Designing a minibinder against the ribonuclease P protein

A surface that mixes greasy side chains with hydroxyl groups and positive charges poses a chemical problem: a binder must cover the nonpolar parts without stranding polar groups away from water. The target here, the ribonuclease P protein component from Gammaproteobacteria, presents such a surface. All structures and binding effects below are computed predictions, not experimental findings.

Target sequence: MTHDNRFPRQARLLNSRAYTQVFSDVQFKTGNRHLLMLATQTRAPEPSQSRLGIIVARKHLKRAVDRNRIKRLVRESFRHRQNDIPSLDVIVLARPGIGTLDNQQLYQQLDRLWSKLSHQVDSTSL

Starting binder, 64 residues: YEQDIRDVMGALLRMVREGPISEWEVYRRTFYKFLRMPLPGNEALIKKWMRKFDAGMERIRRAQ

Here is the predicted structure of the unmutated complex.
């Protein structure tokens, strides 16, 4: 049995407290019509470790397969960018209409948003 | 701004629904702290959003 090293527990917001800590201290925000990213300085035990939380509401995407597709693509884009994302706890929220995007469109939007988030952090000189 | 606030309110109210009553004040305070970022110094509008959040919590209480 191999562990799923694509998205380990240390890269995840694991409970409601981790989520409320981000919501109560949003330091960086970026988004578009389909996505919102809210971020704060990471509270992970490993100080360089960025962590990801994902919110896809059932009212926006009724089918579980559709919600899982969105979550998978968010995780893949985060993993690909994880060396470029500077020590953040990030919540990604899906907005209405996100299900109309194909995988390439969604990945391109995610990649742009990760880049914008990273630029916000670099210009703030954490 | 308004859609961002709605998204966060919905997320926090889901945590209210799924969590124990003892944590409801934590989620309420979290929403208040969040609102200060997009609405700094606008206490009237913050109060309006807090009333919407409180109404959402009351609906959840009644459904339980």
């Amino acid at each position: 049995m191999t562990h799923d090293n694509r998205f380990p527990r240390q890269a995840r917001l694991l409970n409601s407290r981790a989520y409320t800590q981000v919501f109560s201290d949003v330091q960086f925000k970026t988004g578009n019509r389909h996505l919102l990213m809210l971020a704060t300085q990471t509270r992970a035990p490993e100080p360089s470790q960025s962590r990801l939380g994902i919110i896809v509401a059932r009212k926006h995407l009724k089918r579980a397969v559709d919600r899982n597709r969105i979550k998978r693509l968010v995780r893949e884009s985060f993993r690909h960018r994880q060396n470029d994302i500077p020590s953040l706890d990030v919540i990604v929220l899906a907005r209405p209409g996100i299900g109309t995007l194909d995988n390439q469109q969604l990945y391109q939007q995610l990649d742009r948003l990760w880049s914008k988030l990273s630029h916000q952090v670099d210009s703030t000189s954490l | 701004y308004e859609q961002d606030i709605r998204d966060v309110m919905g997320a926090l109210l889901r945590m209210v629904r799924e969590g124990p009553i003892s944590e409801w004040e934590v989620y309420r305070r979290t929403f208040y702290k969040f609102l200060r970022m997009p609405l700094p110094g606008n206490e009237a509008l913050i109060k309006k959003w807090m009333r919407k959040f409180d109404a959402g919590m009351e609906r959840i209480r009644r459904a339980q």

Each variant carries mutations in the template, meaning the best binder so far.

Binder Lys33, in helix 2, rests against target Ser24. How does p.Lys33Leu alter the way the binder recognises the target?

Result: Predicted recognition worsens sharply, and no reliable bound arrangement emerges. Leucine may be a poor substitute for a flexible, charged side chain at this polar spot.

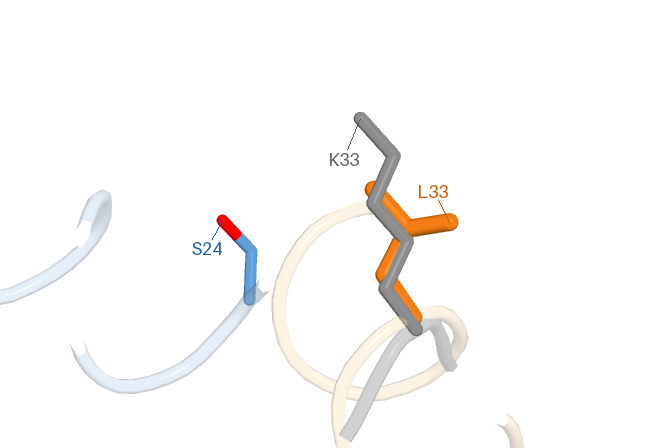
The p.Lys33Leu variant laid onto the template's pose near target Ser24, with the old side chain gray, the new one orange and the target blue. Dashes in these pictures mark polar contacts in a single prediction; the text goes by what most predictions agree on, which may be fewer bonds.

Binder Thr30 nestles against target Thr20, Phe23 and Ser24. In which direction does affinity move with p.Thr30Phe?

Result: Steeply downward, in the prediction. The binder cannot be placed with confidence, perhaps because the ring needs more room than this site allows.

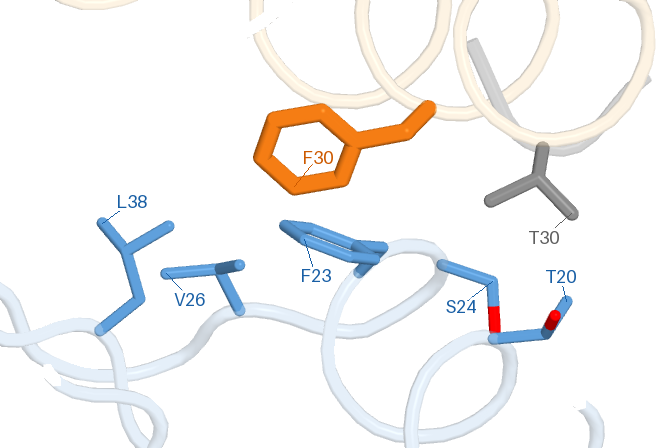
Mutation p.Thr30Phe with target Thr20, Phe23 and Ser24.

Binder Val26, in helix 2, has no lasting contact with the target. How would you characterise the impact of p.Val26His on the bound state?

Result: The modelled bound state is stabilised, and this variant becomes the template. Histidine lies against target Arg17 and Thr20, hydrogen bonding to the latter, while binder Glu23 gains a salt bridge to target Arg17. A polar residue probably suits these surroundings better than valine.

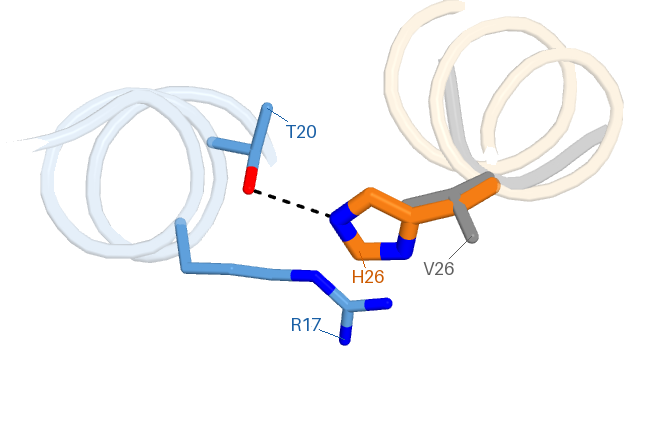
Mutation p.Val26His with target Arg17 and Thr20.

Binder His26 now engages target Arg17 and Thr20. Would p.His26Asp strengthen the binder's grip?

Result: No, predicted binding stays roughly where it was, and histidine is retained. Aspartate makes no steady contact, and binder Glu23 trades its salt bridge for a hydrogen bond to target Ser16, which binder Met15 also touches. These gains may offset the losses.

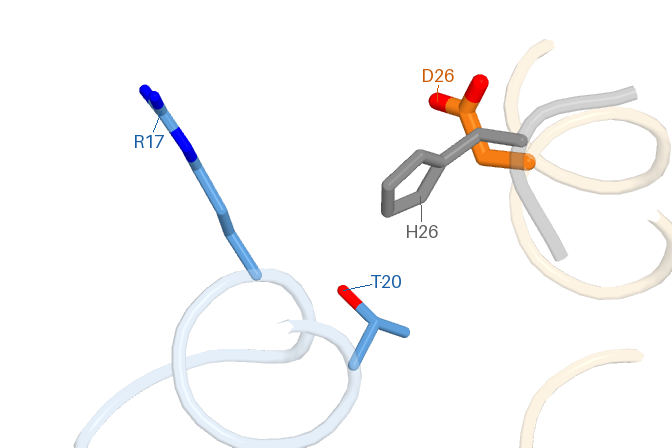
Mutation p.His26Asp with target Arg17 and Thr20.

Binder Pro38, in helix 2, has no regular partner on the target. How does p.Pro38Gln alter recognition?

Result: Predicted recognition improves, and the mutation joins the template. Glutamine hydrogen bonds to target Lys29. That bond may explain the gain, although removing proline could also help the helix.

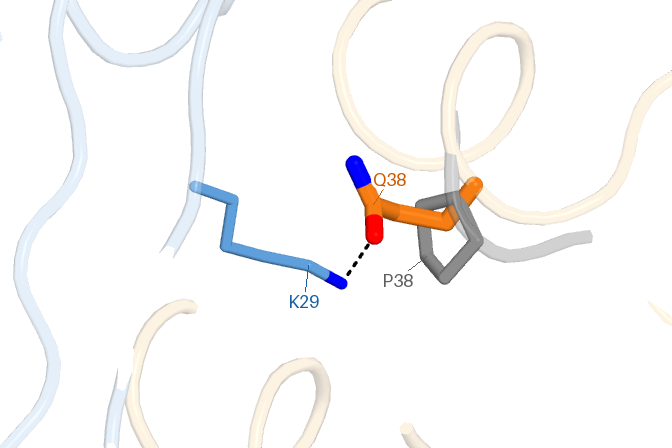
Mutation p.Pro38Gln with target Lys29.

Binder Asp7, in helix 1, lies against target Arg95 and forms a salt bridge with it. Which way does affinity move with p.Asp7Glu?

Result: Downward, by prediction. Glutamate instead touches and hydrogen bonds to target His60. Since the charge is unchanged, the shorter reach of aspartate seems to matter for pairing with the arginine.

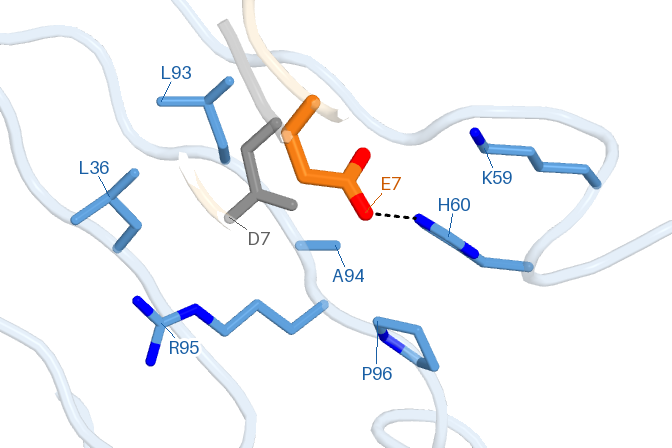
Mutation p.Asp7Glu with target His60, Arg95 and their neighbours.

Binder Arg14 only grazes target Ala57. What is the impact of p.Arg14Gln on the bound state?

Result: The modelled bound state is essentially unaltered, so the template stands. Glutamine finds no steady partner, suggesting that the glancing contact contributes little.

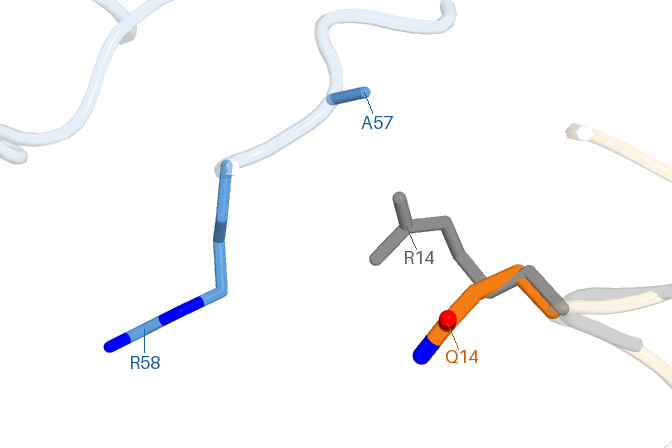
Mutation p.Arg14Gln with target Ala57 and Arg58.

Binder Asp4 forms salt bridges with target Lys29 and Arg95, and sits against that lysine and target Leu36. Would p.Asp4Tyr strengthen the grip?

Result: No, it weakens the predicted grip. Tyrosine touches target Lys29, Leu36 and Leu38, but the salt bridges disappear. Binder Phe34 and Met37 also lose target Val26, and binder Gln38 loses its hydrogen bond. Extra nonpolar contact apparently cannot repay these losses.

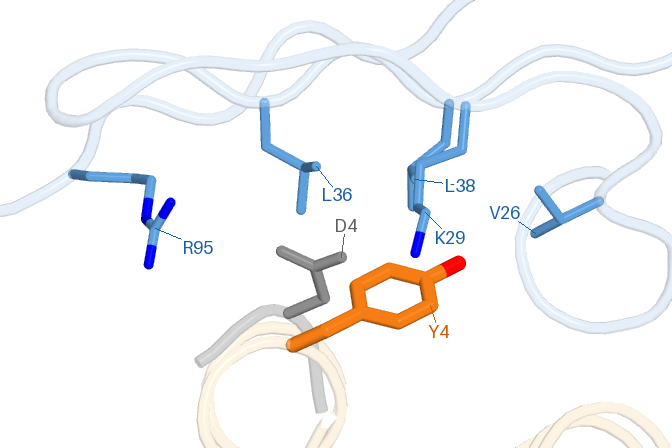
Mutation p.Asp4Tyr with target Lys29, Leu36, Leu38 and Arg95.

Binder Val8 leans on target Phe23. How does p.Val8Leu alter recognition?

Result: Recognition is predicted to worsen. Leucine meets the same ring, so the contacts do not explain the decline; its larger size may fit less comfortably.

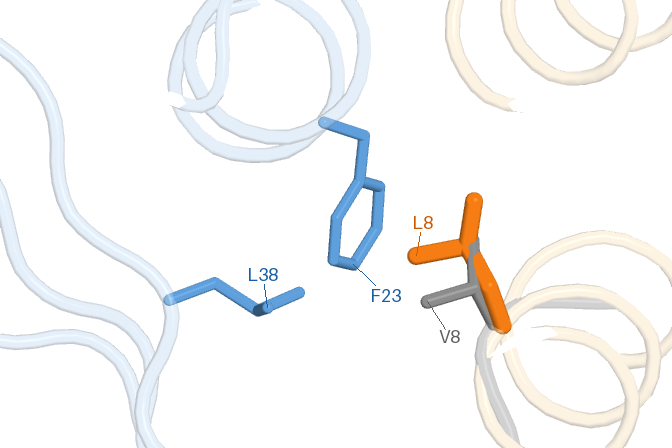
Mutation p.Val8Leu with target Phe23 and Leu38.

Binder Met37 lies along target Ser24, Asp25 and Val26. In which direction does affinity move with p.Met37His?

Result: Predicted affinity stays about level, and the template is kept. Histidine touches target Asp25 and hydrogen bonds to the backbone of target Ser24, possibly an even exchange for the lost packing.

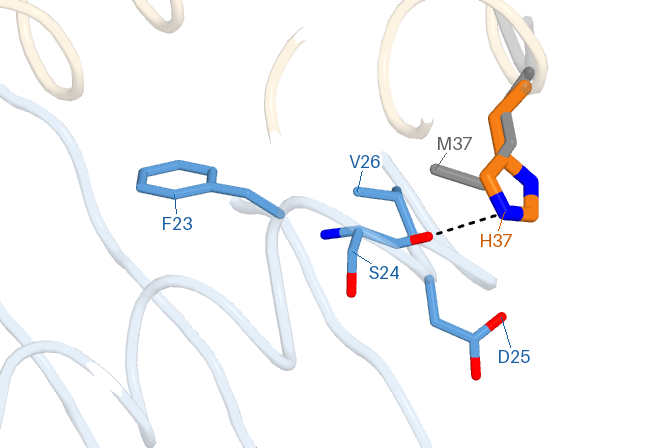
Mutation p.Met37His with target Ser24, Asp25 and Val26.

Binder Arg14 brushes target Ala57, while binder Met37 spans target Ser24 to Val26. How do p.Arg14Asp and p.Met37Asn together affect the bound state?

Result: The computed bound state is stabilised, and both mutations enter the template. Aspartate still only brushes target Ala57, while asparagine hydrogen bonds to the backbone of target Val26. Binder Ala11 and Thr30 lose contact with target Phe23 and Ser24, respectively. The new bond or a better charge match to this basic target could help, but neither mutation can be credited alone.

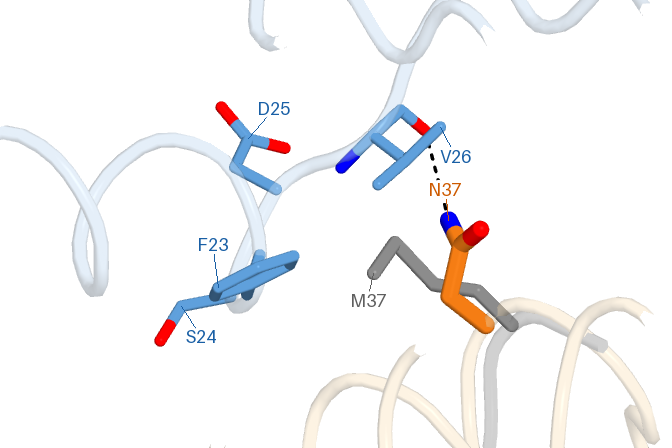
Mutation p.Met37Asn with target Phe23 through Val26.

Binder Leu12 contacts target Phe23, and binder Tyr27 contacts target Thr20. Would p.Leu12Ala with p.Tyr27Arg strengthen the grip?

Result: No, the predicted grip is far weaker. Alanine makes no steady contact, and arginine merely skims target Ser16. Binder Glu23 and His26 both lose target Arg17, although some packing appears elsewhere. Poorer coverage of the target helix is a plausible cause, with each mutation's share unknown.

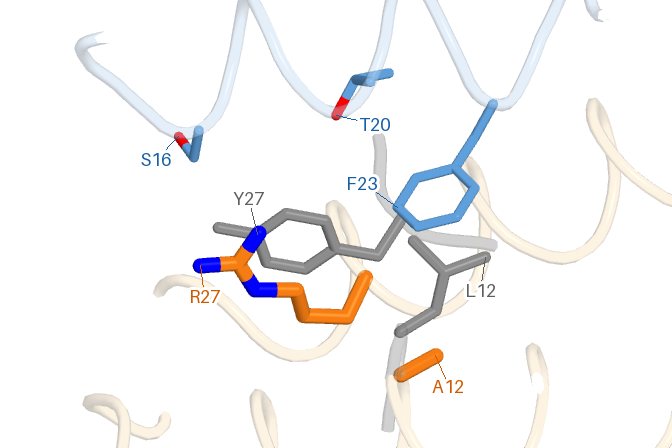
Mutations p.Leu12Ala and p.Tyr27Arg with target Ser16, Thr20 and Phe23.

Binder Met15, in helix 1, rests on target Tyr19. How does p.Met15His alter recognition?

Result: Modelled recognition worsens. Histidine leaves the tyrosine and only grazes target Ser16, though binder His26 gains a hydrogen bond to target Arg17. Methionine's flexible, nonpolar chain probably reaches the aromatic ring better.

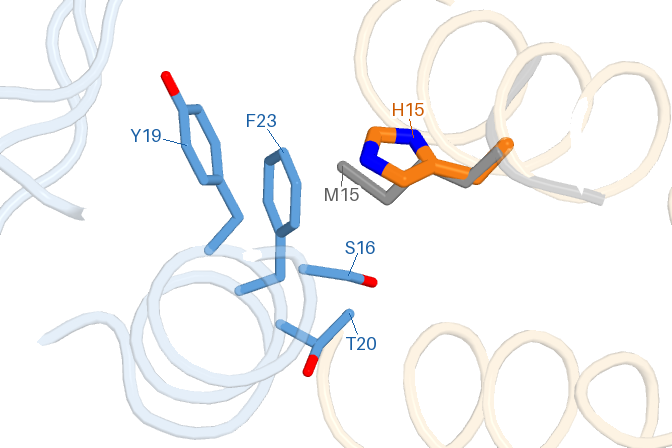
Mutation p.Met15His with target Ser16 and Tyr19.

Binder Phe34 packs against target Phe23 and Val26. Which way does affinity move with p.Phe34Tyr?

Result: Hardly anywhere; predicted affinity stays put, as does the template. Tyrosine keeps the same partners, suggesting that the ring does the work and the hydroxyl is tolerated.

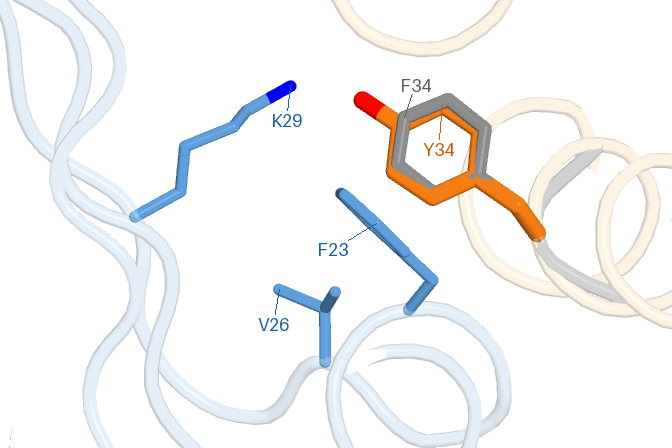
Mutation p.Phe34Tyr with target Phe23, Val26 and Lys29.

Binder Glu23 forms a salt bridge with target Arg17, and binder Thr30 touches target Thr20 and Phe23. What do p.Glu23Asn and p.Thr30Asn do to the bound state?

Result: The modelled bound state is greatly destabilised. Binder Asn23 has no steady partner, binder Asn30 keeps only target Thr20, and binder His26 slips off target Arg17. Lost charge pairing and lost nonpolar contact may both contribute.

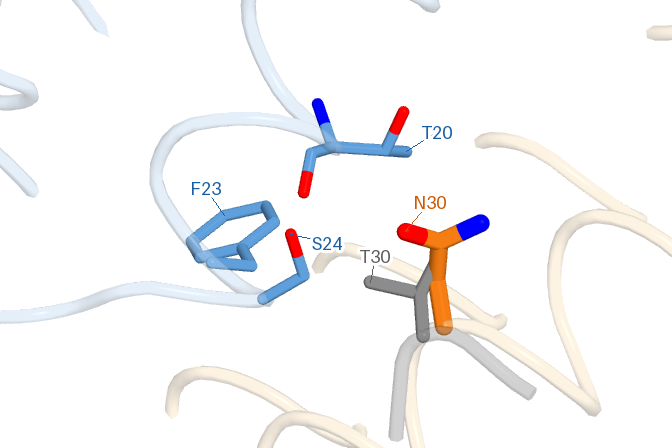
Mutation p.Thr30Asn with target Thr20, Phe23 and Ser24.

Binder Phe34 still covers target Phe23 and Val26. Would p.Phe34Glu strengthen the grip?

Result: No, the expected grip weakens greatly. Glutamate scarcely reaches either residue, and binder Asn37 loses its bond to the target backbone. Given that tyrosine is tolerated, the likely problem is replacing a ring with a charge on a greasy patch.

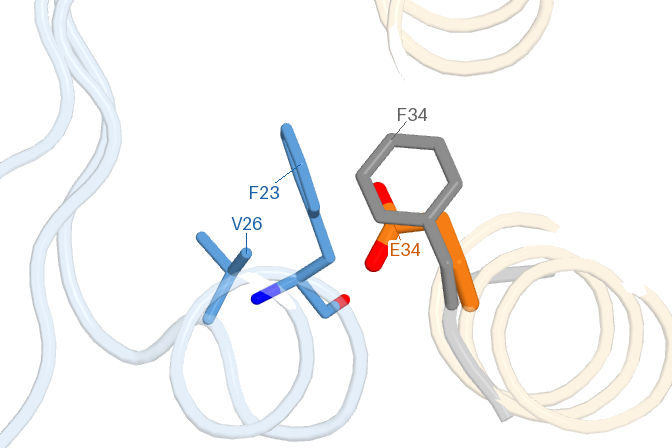
Mutation p.Phe34Glu with target Phe23 and Val26.

Binder Met15 remains against target Tyr19. How does p.Met15Val alter recognition?

Result: Predicted recognition worsens. Like histidine, valine misses the tyrosine and just brushes target Ser16. Nonpolar character seems insufficient here without length.

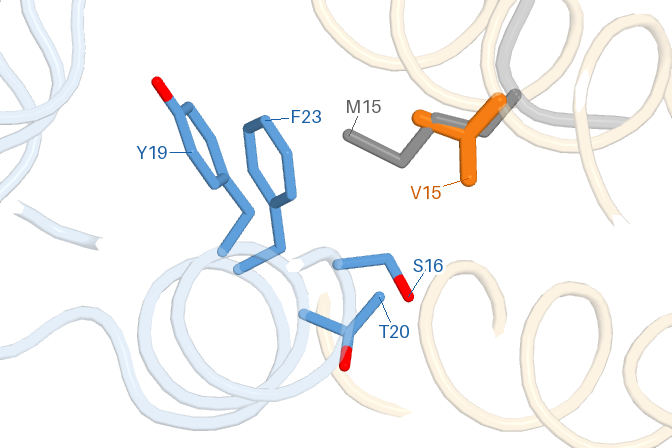
Mutation p.Met15Val with target Ser16 and Tyr19.

Binder Gln3 makes glancing contact with target Arg95. In which direction does affinity move with p.Gln3Met?

Result: Computed affinity stays about the same, and the mutation is not carried forward. Methionine does settle against the arginine, but that contact apparently adds little.

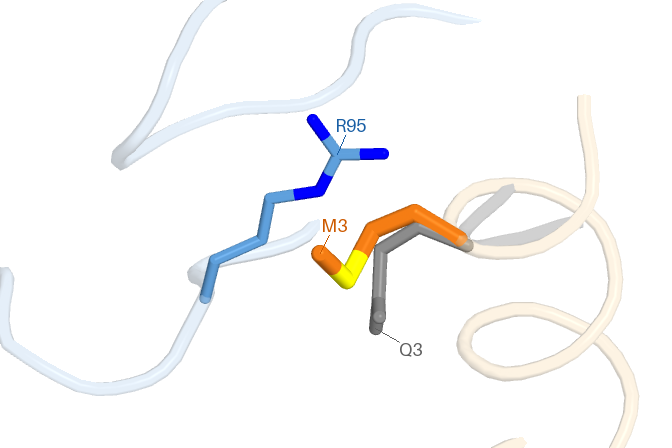
Mutation p.Gln3Met with target Arg95.

The best design overall combines p.Arg14Asp, p.Val26His, p.Met37Asn and p.Pro38Gln. Its predicted binding is far better than that of the starting binder, and its interface is modelled with confidence.

Final sequence: YEQDIRDVMGALLDMVREGPISEWEHYRRTFYKFLRNQLPGNEALIKKWMRKFDAGMERIRRAQ

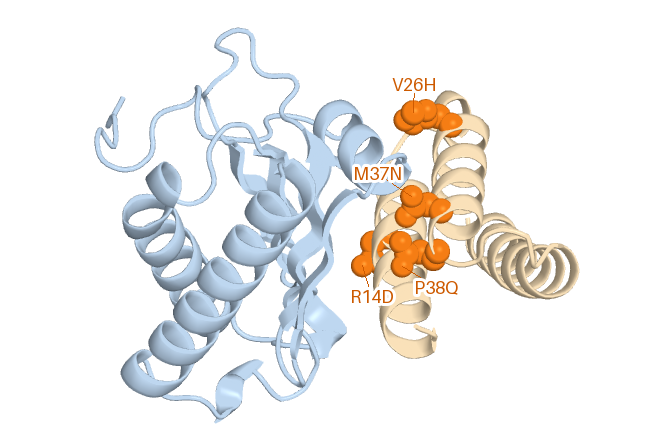
The final complex, with the target pale blue, the binder pale orange and side chains that differ from the start as orange spheres.

The predictions favour a binder that surrounds target Phe23 with well-fitted side chains: binder Val8, Leu12, compact Thr30 and an aromatic ring at position 34. Long, flexible binder Met15 extends this packing to target Tyr19, while binder Ala11 and Tyr27 cover target Ile55 and Thr20.

Around that centre, they favour polar partners of suitable reach. Binder Asp4 pairs with target Lys29 and Arg95, binder Asp7 with target Arg95, and binder Glu23 with target Arg17. Binder Gln38 bonds to target Lys29, and binder Lys33 lies beside target Ser24. On the binder, position 26 accepts histidine or aspartate, and Asp14 and Asn37 are favoured as a pair.

The binder changes that the predictions discourage are extra bulk at positions 8 and 30, a longer acid at 7, tyrosine at 4, shorter reach at 15, leucine at 33 and an acid in place of the ring at 34.